# Editing a minibinder against a Paenibacillus ESAT-6-like protein

The target was an ESAT-6-like protein from Paenibacillus.

Target sequence: MPTPSEIRGNAAAVNAAADEIRRAEARYRTEVSAAASWWQGEAGKAFADSYKEIQADINRLLSKMDGLESSLKGLAGDVQRADDERRRKLEEERRRAQEQEQRRREEEARKSAGRR

Starting binder sequence: GFIDEAKDSLKELKKKNKNPDYDDLIDFGEDFLDELEEEAEDEDSPSVMLNAMLVVRLVKKTLKKAGSIDQ

Predicted complex (target, then binder):
């Protein structure tokens, strides 16, 4: 089972990969936009349509990566909360056991004193 | 590396290209890859690989839409 820290690390890796894609897309967009003015008529339309299709694919990918990052952050939080609750329950059980043992000792001491 | 494979892909497209008016588009792709190779600090980075893939895909899709290569 991965720890919350490991899950958050995976979310950070997804975000870093998305940032790399955004940098690549920005360079791609700049170069293609500069070249787009070279093309007119049918060639210009084919170029623009091809570019739009690729941009849509990139945007879909980035959207899916954002969703994955969010899901991983949510999972890490869920695991952390479950771990915290388990820890609190164990501490409460130990505290109750200690209090019950203390009451037993006090009762035994009282019984011993009262027999006299 | 991956940039070299992208350059090879553009060479194949140039051989298949039926309309030499579109050779300028392929030349744009080659120039793009040359600039990418020259500016890249790490030719194996995901950003570099993605840019190389995107430009080849752009050139190929454009040639197909123009009817200059086979679908």
């Amino acid at each position: 089972m991965p720890t919350p820290s490991e899950i958050r690390g995976n979310a950070a890796a997804v975000n870093a990969a998305a940032d790399e894609i955004r940098r690549a897309e920005a360079r791609y967009r700049t170069e293609v936009s500069a070249a787009a003015s070279w093309w007119q008529g049918e060639a210009g339309k084919a170029f623009a349509d091809s570019y739009k299709e690729i941009q849509a694919d990139i945007n879909r990918l980035l959207s899916k990566m954002d969703g994955l990052e969010s899901s991983l952050k949510g999972l890490a939080g869920d695991v952390q909360r479950a771990d915290d609750e388990r820890r609190r329950k164990l501490e409460e059980e130990r505290r109750r056991a200690q209090e019950q043992e203390q009451r037993r000792r006090e009762e035994e001491a009282r019984k011993s004193a009262g027999r006299r | 590396g991956f940039i070299d494979e992208a350059k090879d892909s553009l060479k194949e497209l140039k051989k298949k290209n039926k309309n030499p008016d579109y050779d300028d588009l392929i030349d744009f792709g080659e120039d793009f890859l040359d600039e990418l190779e020259e500016e890249a600090e790490d030719e194996d980075s995901p950003s570099v690989m993605l840019n190389a893939m995107l430009v080849v895909r752009l050139v190929k899709k454009t040639l197909k839409k123009a009817g200059s290569i086979d679908q």

All structures and binding effects described here were computed predictions, not laboratory measurements.

## The helix faces around target Phe47 and Trp38

Trial 1 made the edit Leu58Phe in binder helix 3, where leucine had nestled among target Tyr28, Val32, Phe47, Ser50, Tyr51 and Ile54. It was predicted to diminish binding greatly. The variant could not be placed reliably on the target, perhaps because a rigid ring fitted this largely hydrophobic pocket poorly.

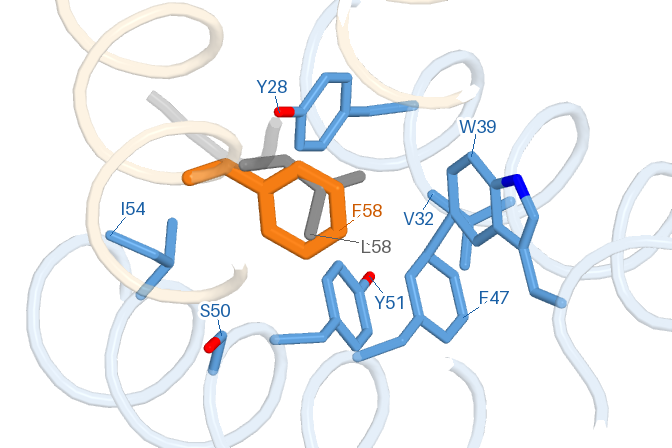
Leu58Phe is shown near target Tyr28, Phe47 and Tyr51, with the old side chain gray, the new one orange and target residues blue. Here and below, any dashes link polar atoms that lie close in one sampled model; the discussion ignores those that don't recur across predictions.

Trial 2 applied Thr62Phe + Lys65Gln to the baseline, still the starting design. Binder Thr62 had touched target Ala46 and Phe47 and hydrogen-bonded to Ser50, while binder Lys65 had formed a salt bridge with target Glu53. Predicted binding diminished sharply, and no dependable complex emerged. Losing those polar interactions was a plausible cause, though neither edit was tested alone.

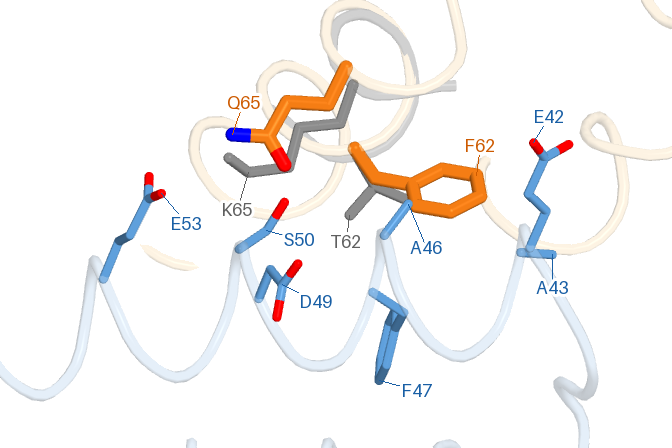
Thr62Phe + Lys65Gln is overlaid on the baseline pose near target Ala46, Ser50 and Glu53.

Trial 3 changed helix 2 with Tyr22Gln + Phe28Leu. The tyrosine had rested on target Ala43, and the phenylalanine on target Glu31, Ala35 and Trp38. The pair was predicted to diminish binding severely. The binder's placement became uncertain, possibly for want of aromatic packing surface.

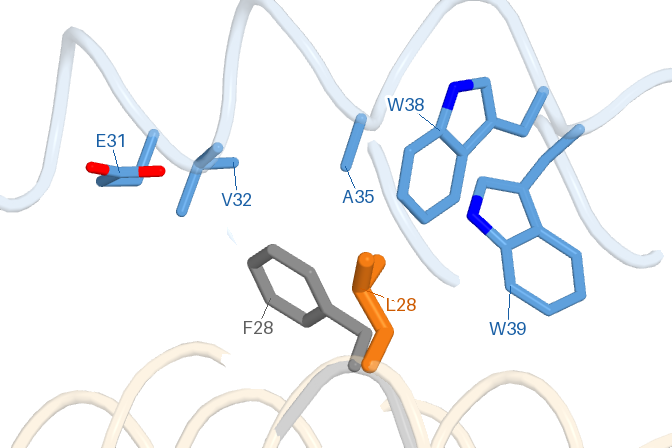
Phe28Leu is overlaid on the baseline pose beside target Glu31, Ala35 and Trp38.

Trial 4 combined Tyr22Leu + Glu39Tyr + Leu58Val. The old residues had, respectively, touched target Ala43, paired with target Arg27 and filled the pocket beside target Phe47. Modelled binding was greatly diminished, with no trustworthy arrangement of the chains. A lost salt bridge or an underfilled pocket could have contributed.

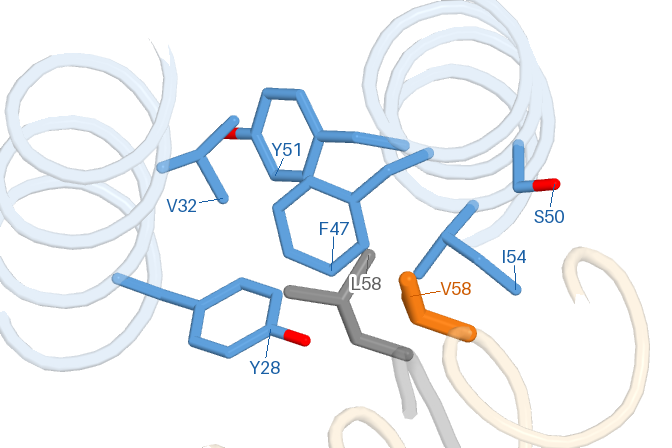
Leu58Val is shown among target Tyr28, Phe47 and Ile54.

Trial 5 tested Leu58Ile alone, replacing the leucine in that same pocket with its isomer. This was predicted to diminish binding markedly and left the complex unresolved. Isoleucine is similarly hydrophobic but branches nearer the backbone, so the pocket probably selected for shape.

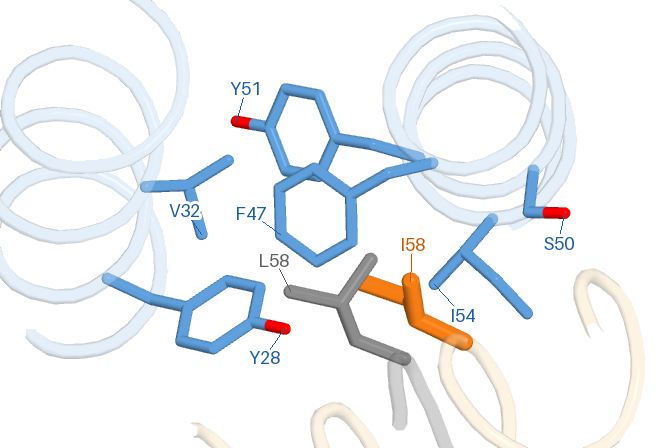
Leu58Ile is shown near target Val32, Phe47 and Tyr51.

In trial 6, Phe28Met replaced the ring lying against target Glu31, Ala35 and Trp38. Predicted binding diminished, though less drastically than in the preceding trials. No reliable contacts could be assigned, but flexible methionine may have been a poor substitute for a flat ring.

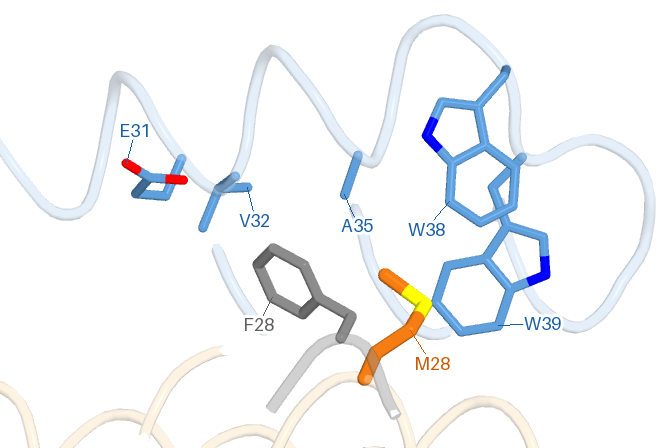
Phe28Met is shown beside target Ala35, Trp38 and Trp39.

## The middle of helix 3 and its surroundings

Trial 7 introduced Leu54Phe where leucine had touched target Tyr28 and Ile58. The edit was predicted to boost binding and entered the baseline. Phenylalanine kept both partners and reached target Ala24, suggesting that it filled the space better. Binder Pro46 and Ser47 also met target Glu20 and Ala24, respectively, and binder Asn51 hydrogen-bonded to the backbone of target Tyr28. Binder Arg57 lost its salt bridge with target Asp57.

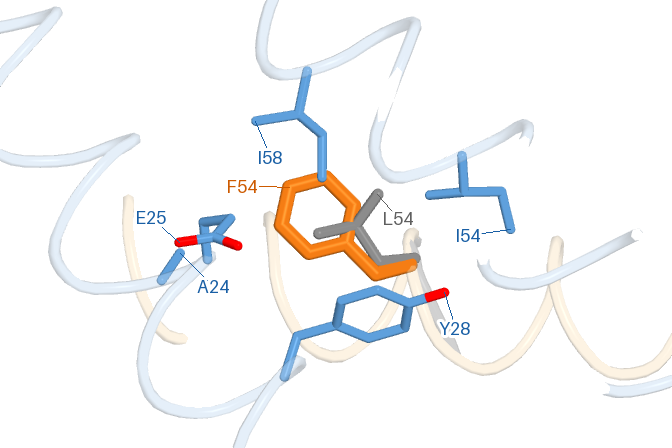
Leu54Phe is shown among target Ala24, Tyr28 and Ile58.

Trial 8 made Lys61Leu on this new baseline. The lysine had lain along target Ser50 and Ile54 and formed a salt bridge with Glu53. Computed binding diminished steeply. Leucine touched target Ser50 and Glu53 but lost the Ile54 contact and the charge pairing, which probably explained the decline. Binder Ser47 also left target Ala24, although binder Arg57 regained its salt bridge.

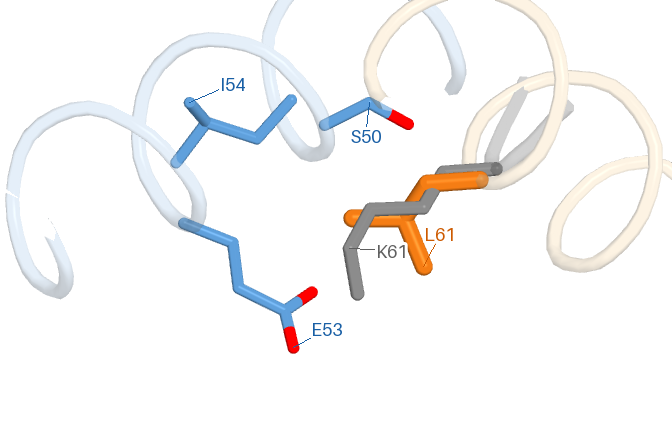
Lys61Leu is shown beside target Ser50, Glu53 and Ile54.

Trial 9 paired Leu36Gln + Thr62Leu. The leucine had leaned on target Arg27, and the threonine had hydrogen-bonded to target Ser50. Together the edits were predicted to diminish binding greatly, yielding no credible bound structure. As in trial 2, removal of the threonine hydroxyl was a possible but unisolated cause.

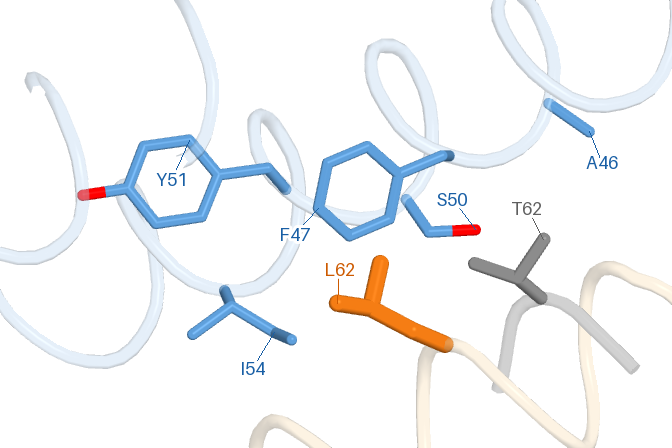
Thr62Leu is shown near target Ala46, Phe47 and Ser50.

Trial 10 comprised Asp24Glu + Leu25Tyr + Leu58Ile. Binder Asp24 had grazed target Trp39, binder Leu25 had contacted target Trp39 and Phe47, and binder Leu58 had occupied its pocket. Predicted binding was heavily diminished, and the interface became uncertain. Leu58Ile, damaging alone earlier, might have been sufficient.

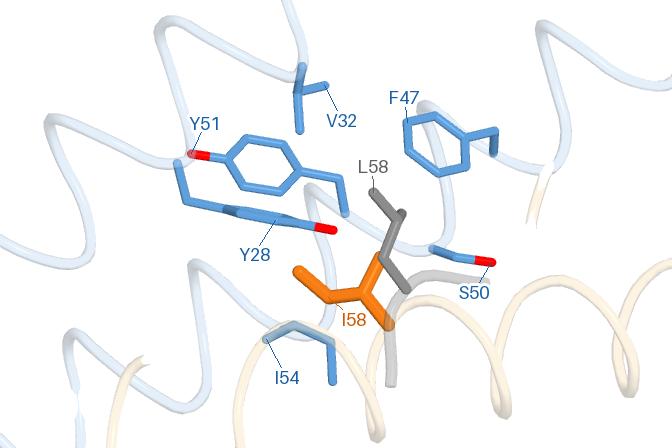
Leu58Ile is shown among target Tyr28, Phe47 and Tyr51.

Trial 11 made Asn51Thr + Leu58Phe + Thr62Val. The asparagine had hydrogen-bonded to the backbone of target Ala24 and Tyr28, while the other two residues had met target Phe47 and Ser50. The set was predicted to diminish binding strongly. No convincing complex formed, perhaps because the poorly tolerated binder Phe58 returned alongside a valine lacking threonine's hydroxyl.

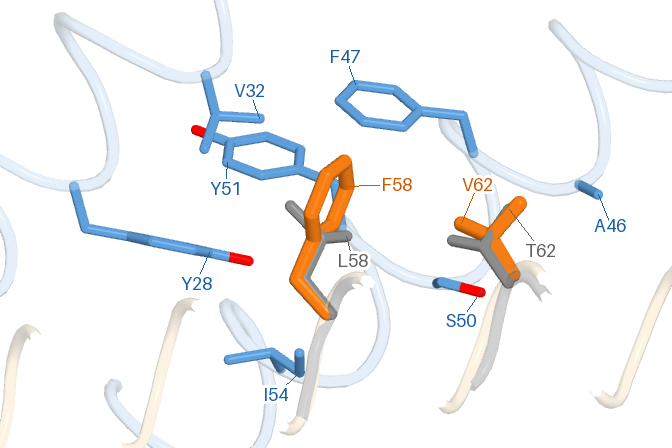
Leu58Phe + Thr62Val is overlaid on the baseline pose near target Phe47, Ser50 and Tyr51.

## The surface around target Tyr28 and Glu31

Trial 12 tested Phe28Trp + Phe54Tyr. In the baseline, binder Phe28 had touched target Val32, Ala35 and Trp38, and binder Phe54 had touched target Ala24, Tyr28 and Ile58. A boost in binding was predicted, and both edits were carried forward. Tryptophan gave up target Trp38 but reached Glu31 and Phe47, while tyrosine kept its predecessor's partners. Binder Leu36 and Leu58 drew away from target Arg27 and Val32, respectively. The broader tryptophan ring may have helped, but the two effects were not separated.

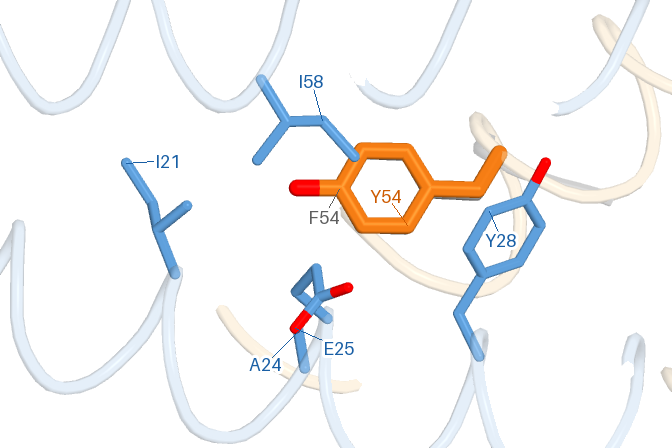
Phe54Tyr is shown near target Ala24, Tyr28 and Ile58.

Trial 13 applied Phe32Trp + Ser47Gln + Tyr54Phe. The phenylalanine had contacted target Tyr28 and Glu31, the serine had only brushed target Glu20 and Ala24, and the tyrosine had met target Ala24, Tyr28 and Ile58. The combination was predicted to boost binding and became the baseline.

Binder Trp32 kept the same partners. Binder Gln47 hydrogen-bonded to the side chain and backbone of target Glu20 and lay against Arg23 and Ala24. The restored binder Phe54 now sat among target Tyr28, Val32, Tyr51 and Ile54. Binder Asn51 lost its hydrogen bonds, while the backbone of binder Leu50 gained one to target Tyr28. Glutamine's longer reach and the rearranged core were both plausible contributors.

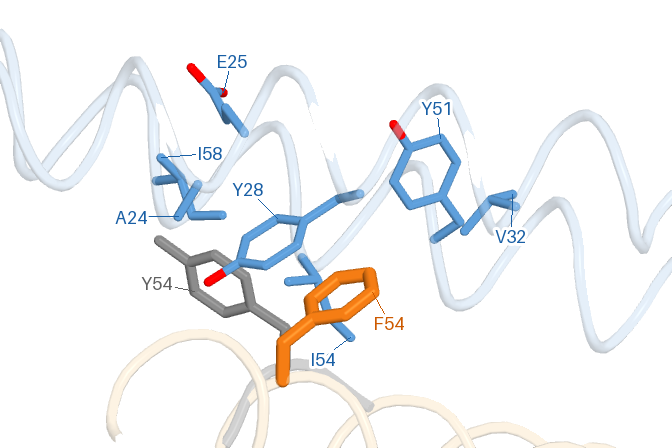
Tyr54Phe is shown among target Tyr28, Val32, Tyr51 and Ile54.

## The edges near target Glu20 and Asp57

Trial 14 made Tyr22Phe + Gln47Glu + Leu58Val. The tyrosine had touched target Ala43, the glutamine had hydrogen-bonded to target Glu20, and the leucine had contacted target Phe47, Ser50, Tyr51 and Ile54. Binding was predicted to diminish. Phenylalanine preserved its contact, but glutamate traded the hydrogen bonds for a like charge beside target Glu20, and valine fell short of target Tyr51. Binder Leu50 also lost its hydrogen bond. Repulsion and looser packing were likely causes.

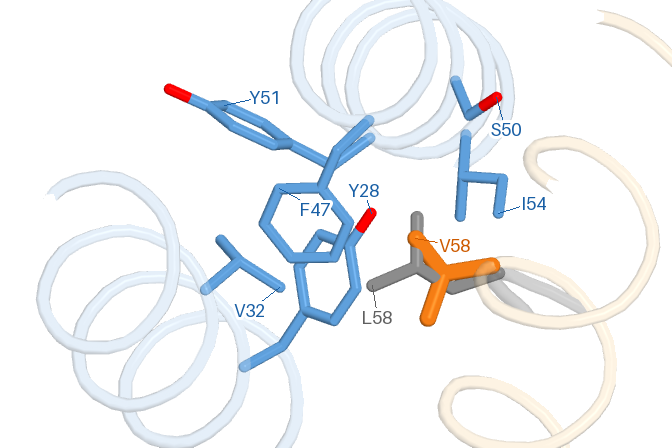
Leu58Val is shown near target Phe47, Tyr51 and Ile54.

Trial 15 combined Pro46Thr + Arg57Thr. The proline had touched target Glu20, and the arginine had rested on target Ile54 while again pairing with Asp57. Predicted binding was essentially unchanged, so the baseline stood. Both threonines maintained the packing, suggesting that the lost salt bridge had contributed little.

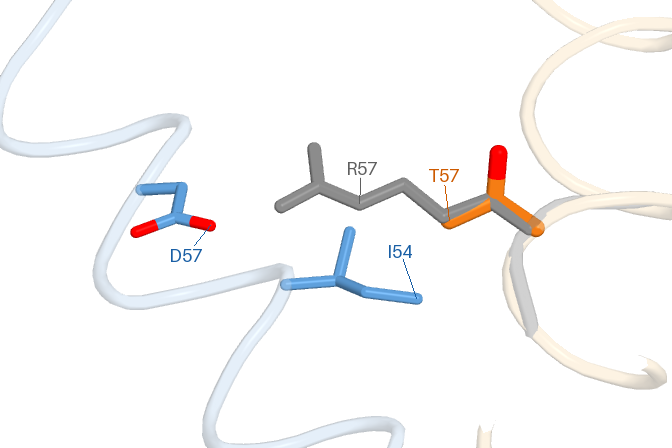
Arg57Thr is shown beside target Ile54 and Asp57.

Trial 16 introduced Leu36Tyr + Gln47Pro + Arg57Tyr. The old residues had, respectively, skimmed target Arg27, hydrogen-bonded to target Glu20 and engaged target Ile54 and Asp57. These edits were predicted to diminish binding greatly, leaving no well-defined complex. Proline could not supply glutamine's hydrogen bonds, although either bulky tyrosine might also have interfered.

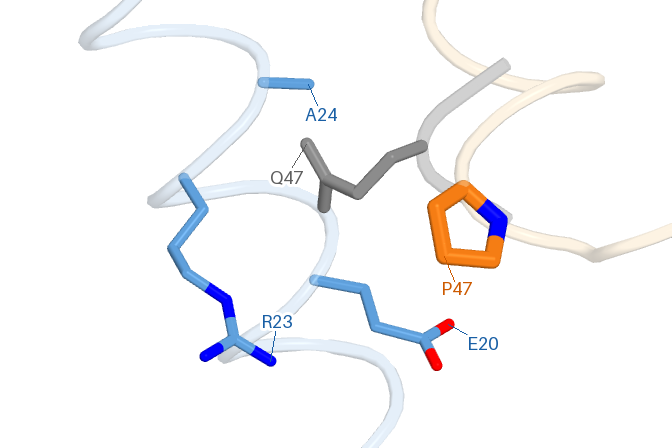
Gln47Pro is shown near target Glu20, Arg23 and Ala24.

## The whole interface

The best design came from trial 13. It carried Phe28Trp + Phe32Trp + Ser47Gln + Leu54Phe, which together were predicted to boost binding greatly over the start, with a confidently modelled interface.

Final binder sequence: GFIDEAKDSLKELKKKNKNPDYDDLIDWGEDWLDELEEEAEDEDSPQVMLNAMFVVRLVKKTLKKAGSIDQ

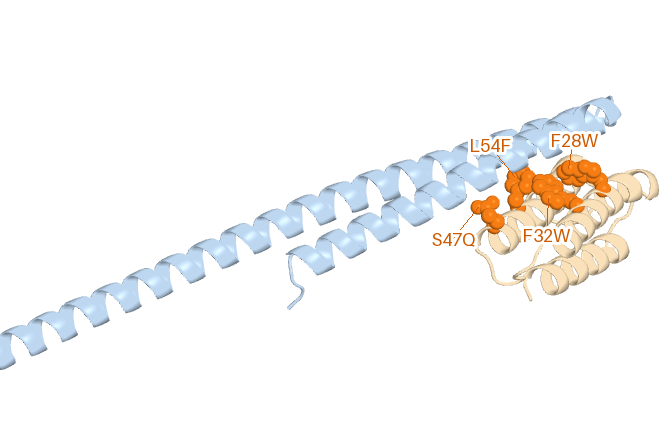
The final complex is shown with the target pale blue, the binder pale orange and side chains that differ from the start as orange spheres.

The predictions favored a closely fitted hydrophobic core: leucine at binder position 58 against target Phe47 and Tyr51, and an aromatic ring at position 54 against target Tyr28. On helix 2, they favored large aromatics at positions 28 and 32 near target Glu31, although each tryptophan was tested only alongside other edits.

Around that core, they favored matched polar partners: binder Lys61 for target Glu53 and, on evidence from combined edits, binder Gln47 for target Glu20 and binder Thr62 for target Ser50. Binder positions 46 and 57 tolerated threonine. The changes to avoid were a ring or a beta-branched residue at binder position 58, a nonaromatic residue at 28, loss of the positive charge at 61 and, less certainly, an acid or proline at 47 or a hydrophobic replacement at 62.